Engineer: The target is a bacterial aromatic ring hydroxylase, and the site mixes greasy side chains with acidic ones, much of it on loops. How does a binder cover the first kind without leaving charges or backbone groups stranded?

The target sequence is: MTTGTITDERVREALRTVKDPELNLNIIDLGLVYDVEVEDGNVHIAMTLTSPGCPAGPLILNDIHKTLRPLEGVKDVDVEIVWEPYWTPEKIDPKVRAMLGF

The starting design, an 80-residue helical minibinder, is: SNNDDEMEKEKIKVGLALVRILIRQLRFARKQGKDSEDERMRKLRRLAYEILRKIEGEVERHPEFRKEFEKLKKEVDEFN

Predicted structure:
Amino acid sequence: MTTGTITDERVREALRTVKDPELNLNIIDLGLVYDVEVEDGNVHIAMTLTSPGCPAGPLILNDIHKTLRPLEGVKDVDVEIVWEPYWTPEKIDPKVRAMLGF
Amino acid sequence: SNNDDEMEKEKIKVGLALVRILIRQLRFARKQGKDSEDERMRKLRRLAYEILRKIEGEVERHPEFRKEFEKLKKEVDEFN
């Protein structure tokens, strides 16, 4: 047990429960999360969506906050949506990609 | 075996989901003025067809996915 210190590893583990509601795949496996930084309980996430204006975007963002805010050690959660680099299938988790043979 | 059936269904679901993502990207690129000759558009279409080809055999064994498979293929065709 950490003494109330949240880590990027714990954040990533929690984010595996956050799914794109249309795809039923979690945002970590989809490769949507580009970076997680934790500083003194302040969580910063750099991530993308499969396209600008994606209707799942607000739902995913809400689910991220609902998932992370109750975690011990989390003071604040900031999610930055970035568009560079654009998401490609190569960003999908290797185990998931292997299922499709690429 | 039952494990093989569930793995095949999961492969189909993941493949269809990826094609849906690629269609989202195709629609956005077209809205931004790209046409079928654009290199990005061509790469997205090629990948979508490759994924559809990779799951086609499994879809034949699991007909509950056939309607969506054909719908998505038709949607990709519209970007040619």

Analyst: All structures and binding effects here are computed predictions, not laboratory measurements. Initially, the binder's first helix makes most of the contacts, reaching from the target's M99 and L100 past L23 to T50, P52 and W87. Each mutant is compared with the current lead, beginning with this design.

Engineer: True or false: E to Q at position 37 would boost predicted affinity.

Analyst: False; it stays level. This loop position has no lasting contact with the target, with or without its charge.

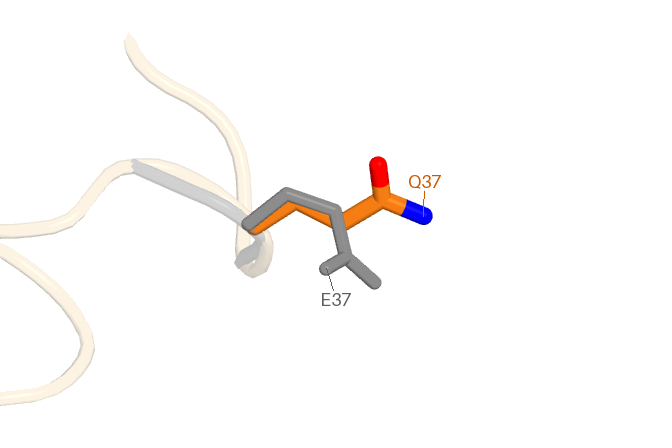
E to Q at position 37, with the old binder overlaid on the new pose and no target residue near enough to draw; close-ups show old side chains gray, new ones orange and target residues blue. Dashes in these pictures mark polar contacts in a single prediction; a bond that most other predictions lack is treated as absent in the text.

Engineer: Is R to Y at position 20, in the first helix, an upgrade?

Analyst: No, the prediction is a sideways move. Arginine only grazes the target's E22 and L23. Tyrosine settles against L23, but that added contact brings no evident benefit.

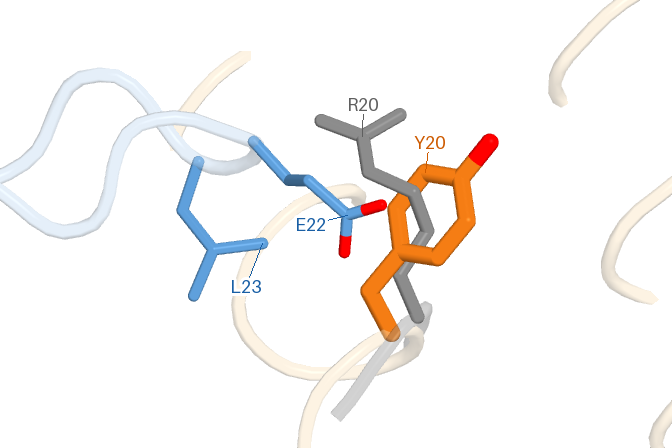
R to Y at position 20, with the target's E22 and L23.

Engineer: Where does Q to E at position 25, in the same helix, stand?

Analyst: Behind the current lead in predicted binding. Glutamine rests on the target's W87 and hydrogen bonds to the backbone of T50 and W87. The mutant cannot be placed reliably, so its contacts are unknown. Plausibly, glutamate fails because it carries a charge and cannot donate hydrogen bonds to backbone carbonyls.

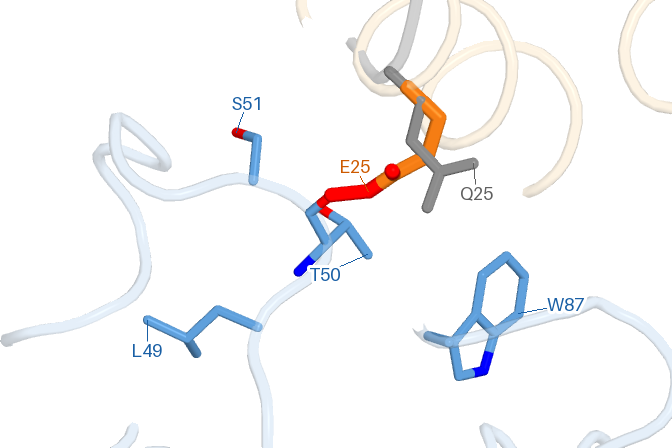
Q to E at position 25, with the target's L49, T50, S51 and W87.

Engineer: True or false: R to K at position 40, in the second helix, would strengthen binding.

Analyst: False; computed affinity holds steady. In this pose, neither side chain engages the target consistently.

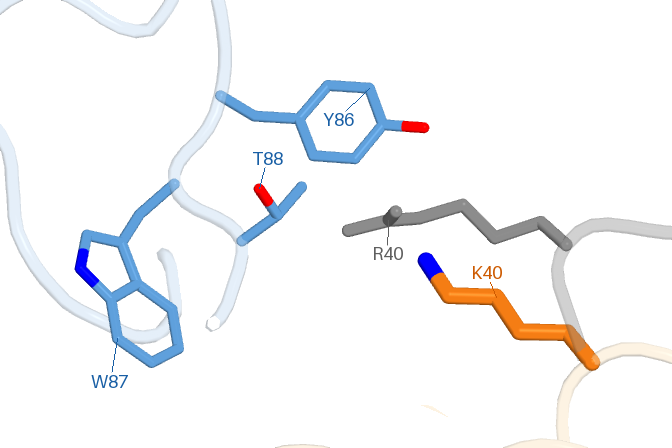
R to K at position 40, with the target's Y86, W87 and T88.

Engineer: Is R to D at position 53 an improvement?

Analyst: No, it is expected to bind about equally. This second-helix position stays clear of the target, which probably explains why even a charge reversal is tolerated.

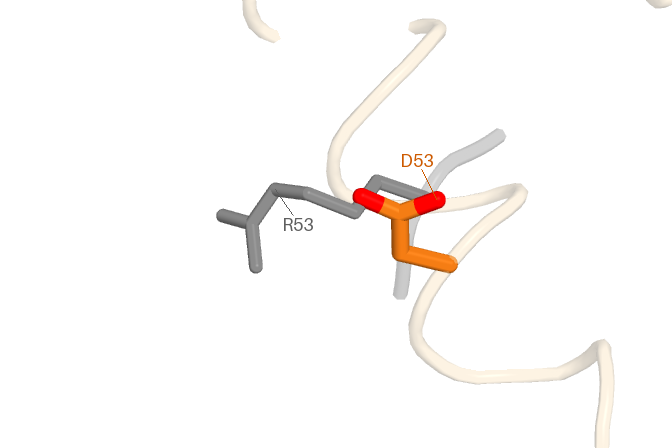
R to D at position 53, with no target residue near enough to draw.

Engineer: How does R to M at position 42, also in the second helix, compare?

Analyst: Level, by prediction. Neither the charged arginine nor the greasy methionine finds a steady partner on the target.

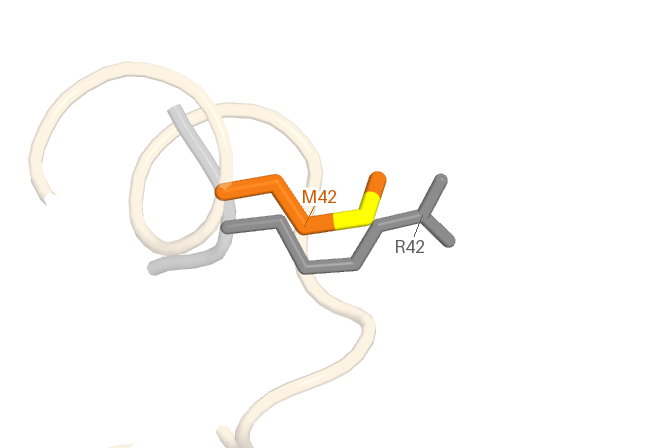
R to M at position 42, with no target residue near enough to draw.

Engineer: True or false: R to K at position 24, in the first helix, would raise affinity.

Analyst: True; predicted affinity rises sharply, and this mutant becomes the current lead. Arginine forms salt bridges with the target's D20 and E22 and a hydrogen bond to T50. Lysine keeps only the E22 bridge, and the pose shifts. The binder's E10, K11 and V14 leave the target's M99, while K11 gains G101 and F102, and V14 gains F102. Since position 24 itself loses contacts, the benefit likely comes from the new seating, perhaps allowed by lysine's smaller head group.

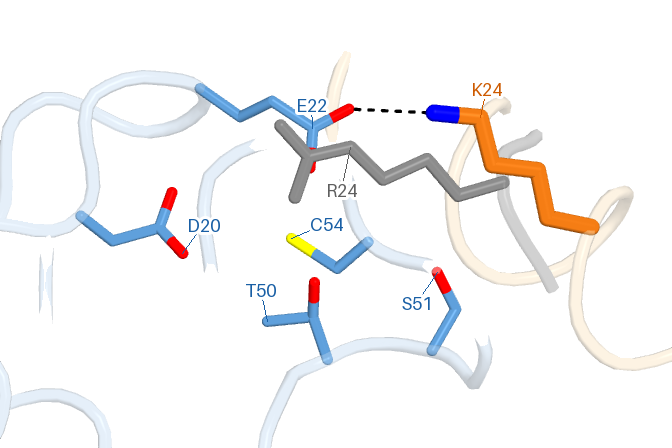
R to K at position 24, with the target's D20, E22, T50, S51 and C54.

Engineer: Is K to R at position 11, early in that helix, an upgrade?

Analyst: No, it's a predicted downgrade. Lysine lies against the target's G101 and F102. Arginine moves to L100, touching it and hydrogen bonding to its backbone, while the binder's L18 picks up F102. Those additions apparently fail to replace lysine's fit at the target's chain end.

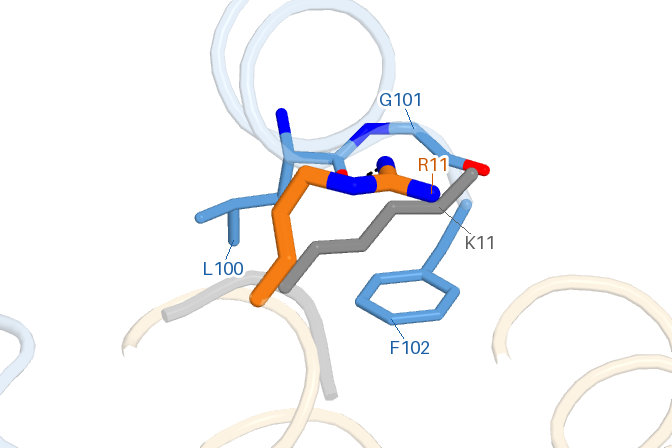
K to R at position 11, with the target's L100, G101 and F102.

Engineer: Where does L to R at position 44, in the second helix, land?

Analyst: Even with the current lead in modelled binding. Both residues lean on the target's Y86, so arginine's hydrocarbon stem may stand in for leucine.

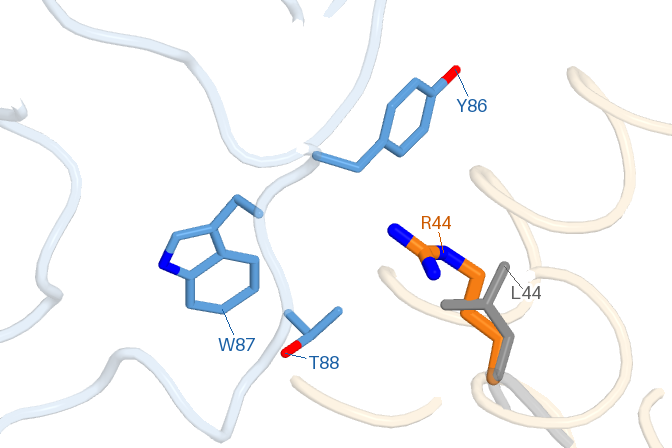
L to R at position 44, with the target's Y86, W87 and T88.

Engineer: True or false: R to N at position 40 would boost affinity.

Analyst: False; predicted affinity drops steeply. In the current lead's shifted pose, this arginine forms a salt bridge with the target's E84 and rests on Y86. Asparagine still touches Y86 and hydrogen bonds to it, but is short and neutral, and the lost bridge is the likely cost. The earlier lysine mutant keeps the charge and belongs to a pose where this position is idle.

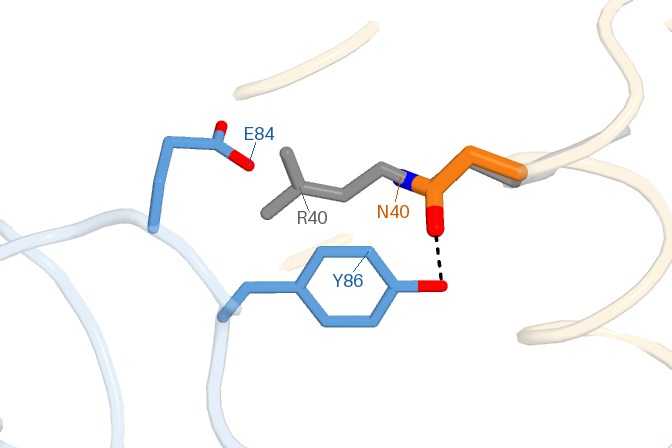
R to N at position 40, with the target's E84 and Y86.

Engineer: Is L to Q at position 47, further along the second helix, a step up?

Analyst: No, a step down in the prediction. Leucine sits against the target's T88 and E90, whereas glutamine merely brushes T88, P89 and E90. A polar amide seems a poor substitute for that nonpolar packing.

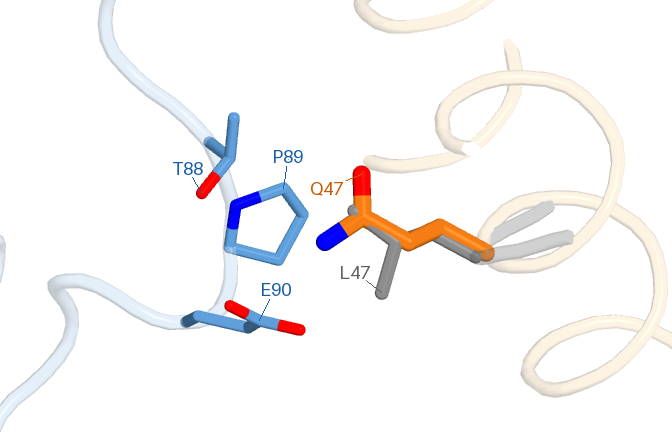
L to Q at position 47, with the target's T88, P89 and E90.

Engineer: Where does I to L at position 21, midway along the first helix, stand?

Analyst: Level in computed binding. Both isomers contact the target's L23, T50 and W87, with leucine exchanging E22 for L30. The pose shifts: the binder's K11 trades G101 and F102 for L100, and V14 trades L100 for L25 and M99. These changes appear to balance.

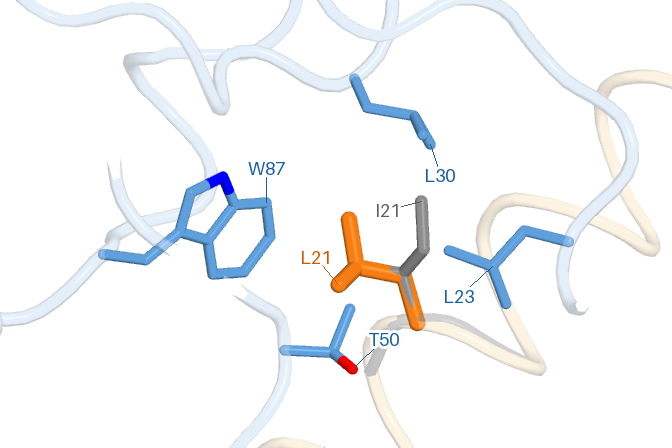
I to L at position 21, with the old binder overlaid on the new pose and the target's L23, L30, T50 and W87.

Engineer: True or false: I to V at position 51, in the second helix, would tighten binding.

Analyst: False; expected affinity is about the same. Isoleucine spans the target's P89 and F102, while the shorter valine reaches only F102. The binder's Q25 gains contact with the target's S51, possibly offsetting that loss.

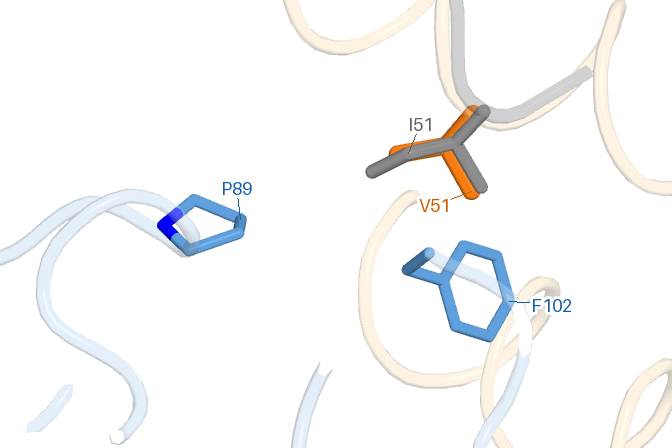
I to V at position 51, with the target's P89 and F102.

Engineer: Is L to W at position 22, in the first helix, an upgrade?

Analyst: No, it's a large predicted downgrade. Leucine sits on the target's P89. With tryptophan, no trustworthy pose emerges, so crowding by the bulky ring is only a guess.

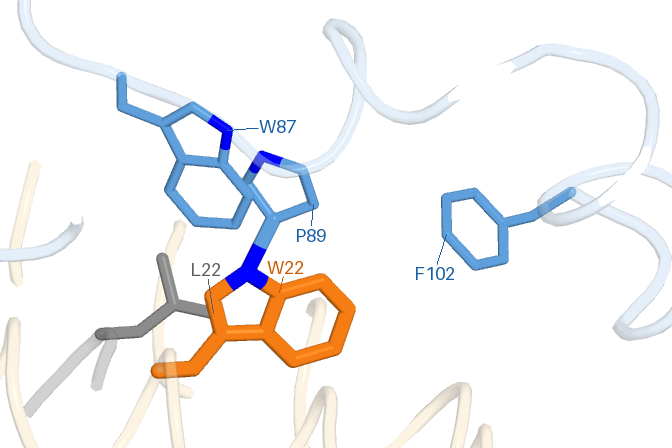
L to W at position 22, with the target's W87, P89 and F102.

Engineer: How does L to I at position 44 fare?

Analyst: It's a predicted tie. Isoleucine keeps the contact with the target's Y86, as arginine does, suggesting that exact shape matters little here.

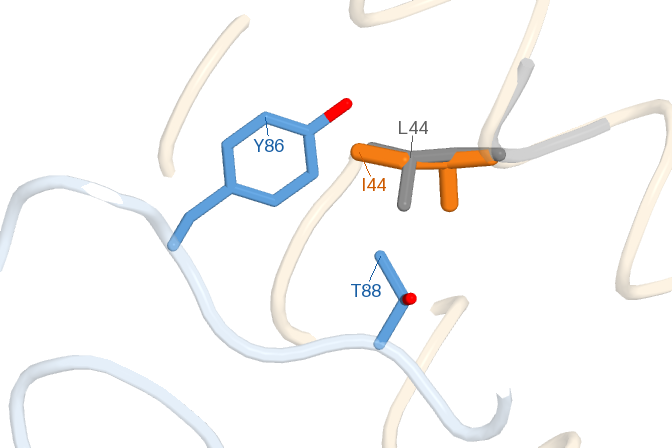
L to I at position 44, with the target's Y86 and T88.

Engineer: True or false: I to Y at position 51 would increase affinity.

Analyst: True; predicted affinity goes up, and this mutant becomes the current lead, retaining K24. Tyrosine contacts the same target residues, P89 and F102, but its ring may cover proline and phenylalanine better than isoleucine or valine can. Meanwhile, the binder's K11 gains a hydrogen bond to the backbone of G101, and its K54 loses one to that of F102, so the ring may not be the whole explanation.

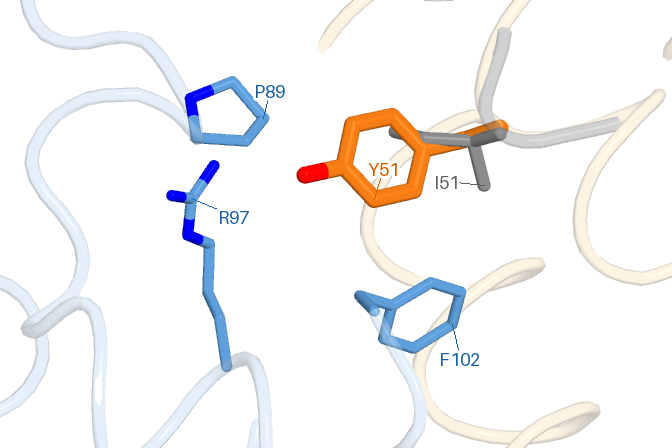
I to Y at position 51, with the target's P89, R97 and F102.

Engineer: Is D to E at position 77, in the third helix, an improvement?

Analyst: No, modelled binding hardly moves. Neither acid makes sustained contact with the target.

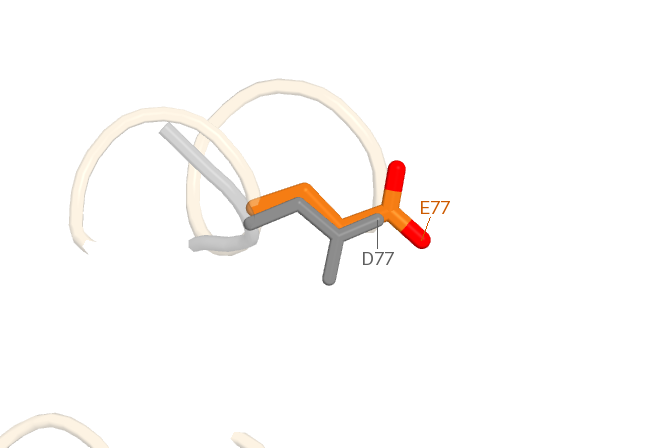
D to E at position 77, with no target residue near enough to draw.

Engineer: Where does I to Y at position 21 stand?

Analyst: Far behind the current lead in predicted binding. Isoleucine nestles among the target's E22, L23, T50 and W87. Tyrosine leaves E22 and L23, reaches P89, and hydrogen bonds to the backbone of T50 and W87. The binder's Q25 loses its bonds to those same residues, and its F28 loses the target's P52, although K11 gains L100. Unlike leucine, tyrosine seems big enough to displace its neighbours.

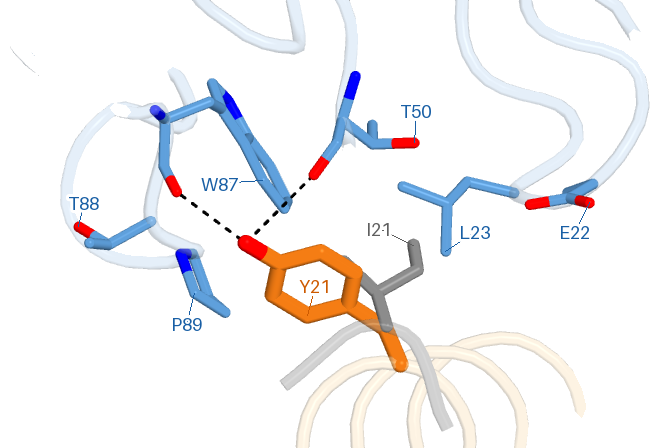
I to Y at position 21, with the target's E22, L23, T50, W87, T88 and P89.

Engineer: Which design comes out best overall?

Analyst: The one carrying R to K at position 24 and I to Y at position 51. It is predicted to bind far better than the starting design, with a confidently modelled interface.

Its sequence is: SNNDDEMEKEKIKVGLALVRILIKQLRFARKQGKDSEDERMRKLRRLAYEYLRKIEGEVERHPEFRKEFEKLKKEVDEFN

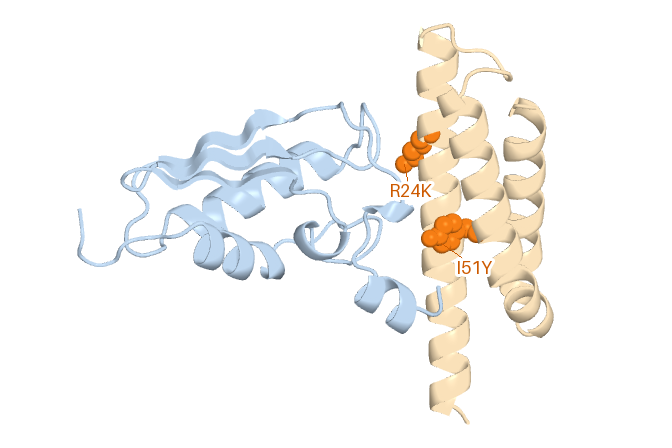
The final complex, with the target pale blue, the binder pale orange and side chains that differ from the start as orange spheres.

Engineer: So what does this target want from a binder?

Analyst: On the binder's first helix, the predictions favor isoleucine or leucine at 21, against the target's L23, T50 and W87, beside a glutamine at 25 that bonds to the target's backbone. Leucine at 22 covers P89, and V14, L18 and F28 extend the binder's nonpolar face. Lysine is preferred to arginine at 24, facing the target's E22, and at 11, facing G101 and F102.

On the second helix, they favor arginine at 40 for the target's E84, leucine at 47 for T88 and E90, and tyrosine at 51 across P89 and F102. The binder's K43 also pairs with E90, though no mutant tests it. Position 44 accepts several side chains, and the mutations away from the interface change little.

The predictions argue against large aromatics at 21 and 22, an acid at 25, a short neutral residue at 40 and a polar amide at 47. They also discourage adding a hydrogen bond at the expense of an existing fit.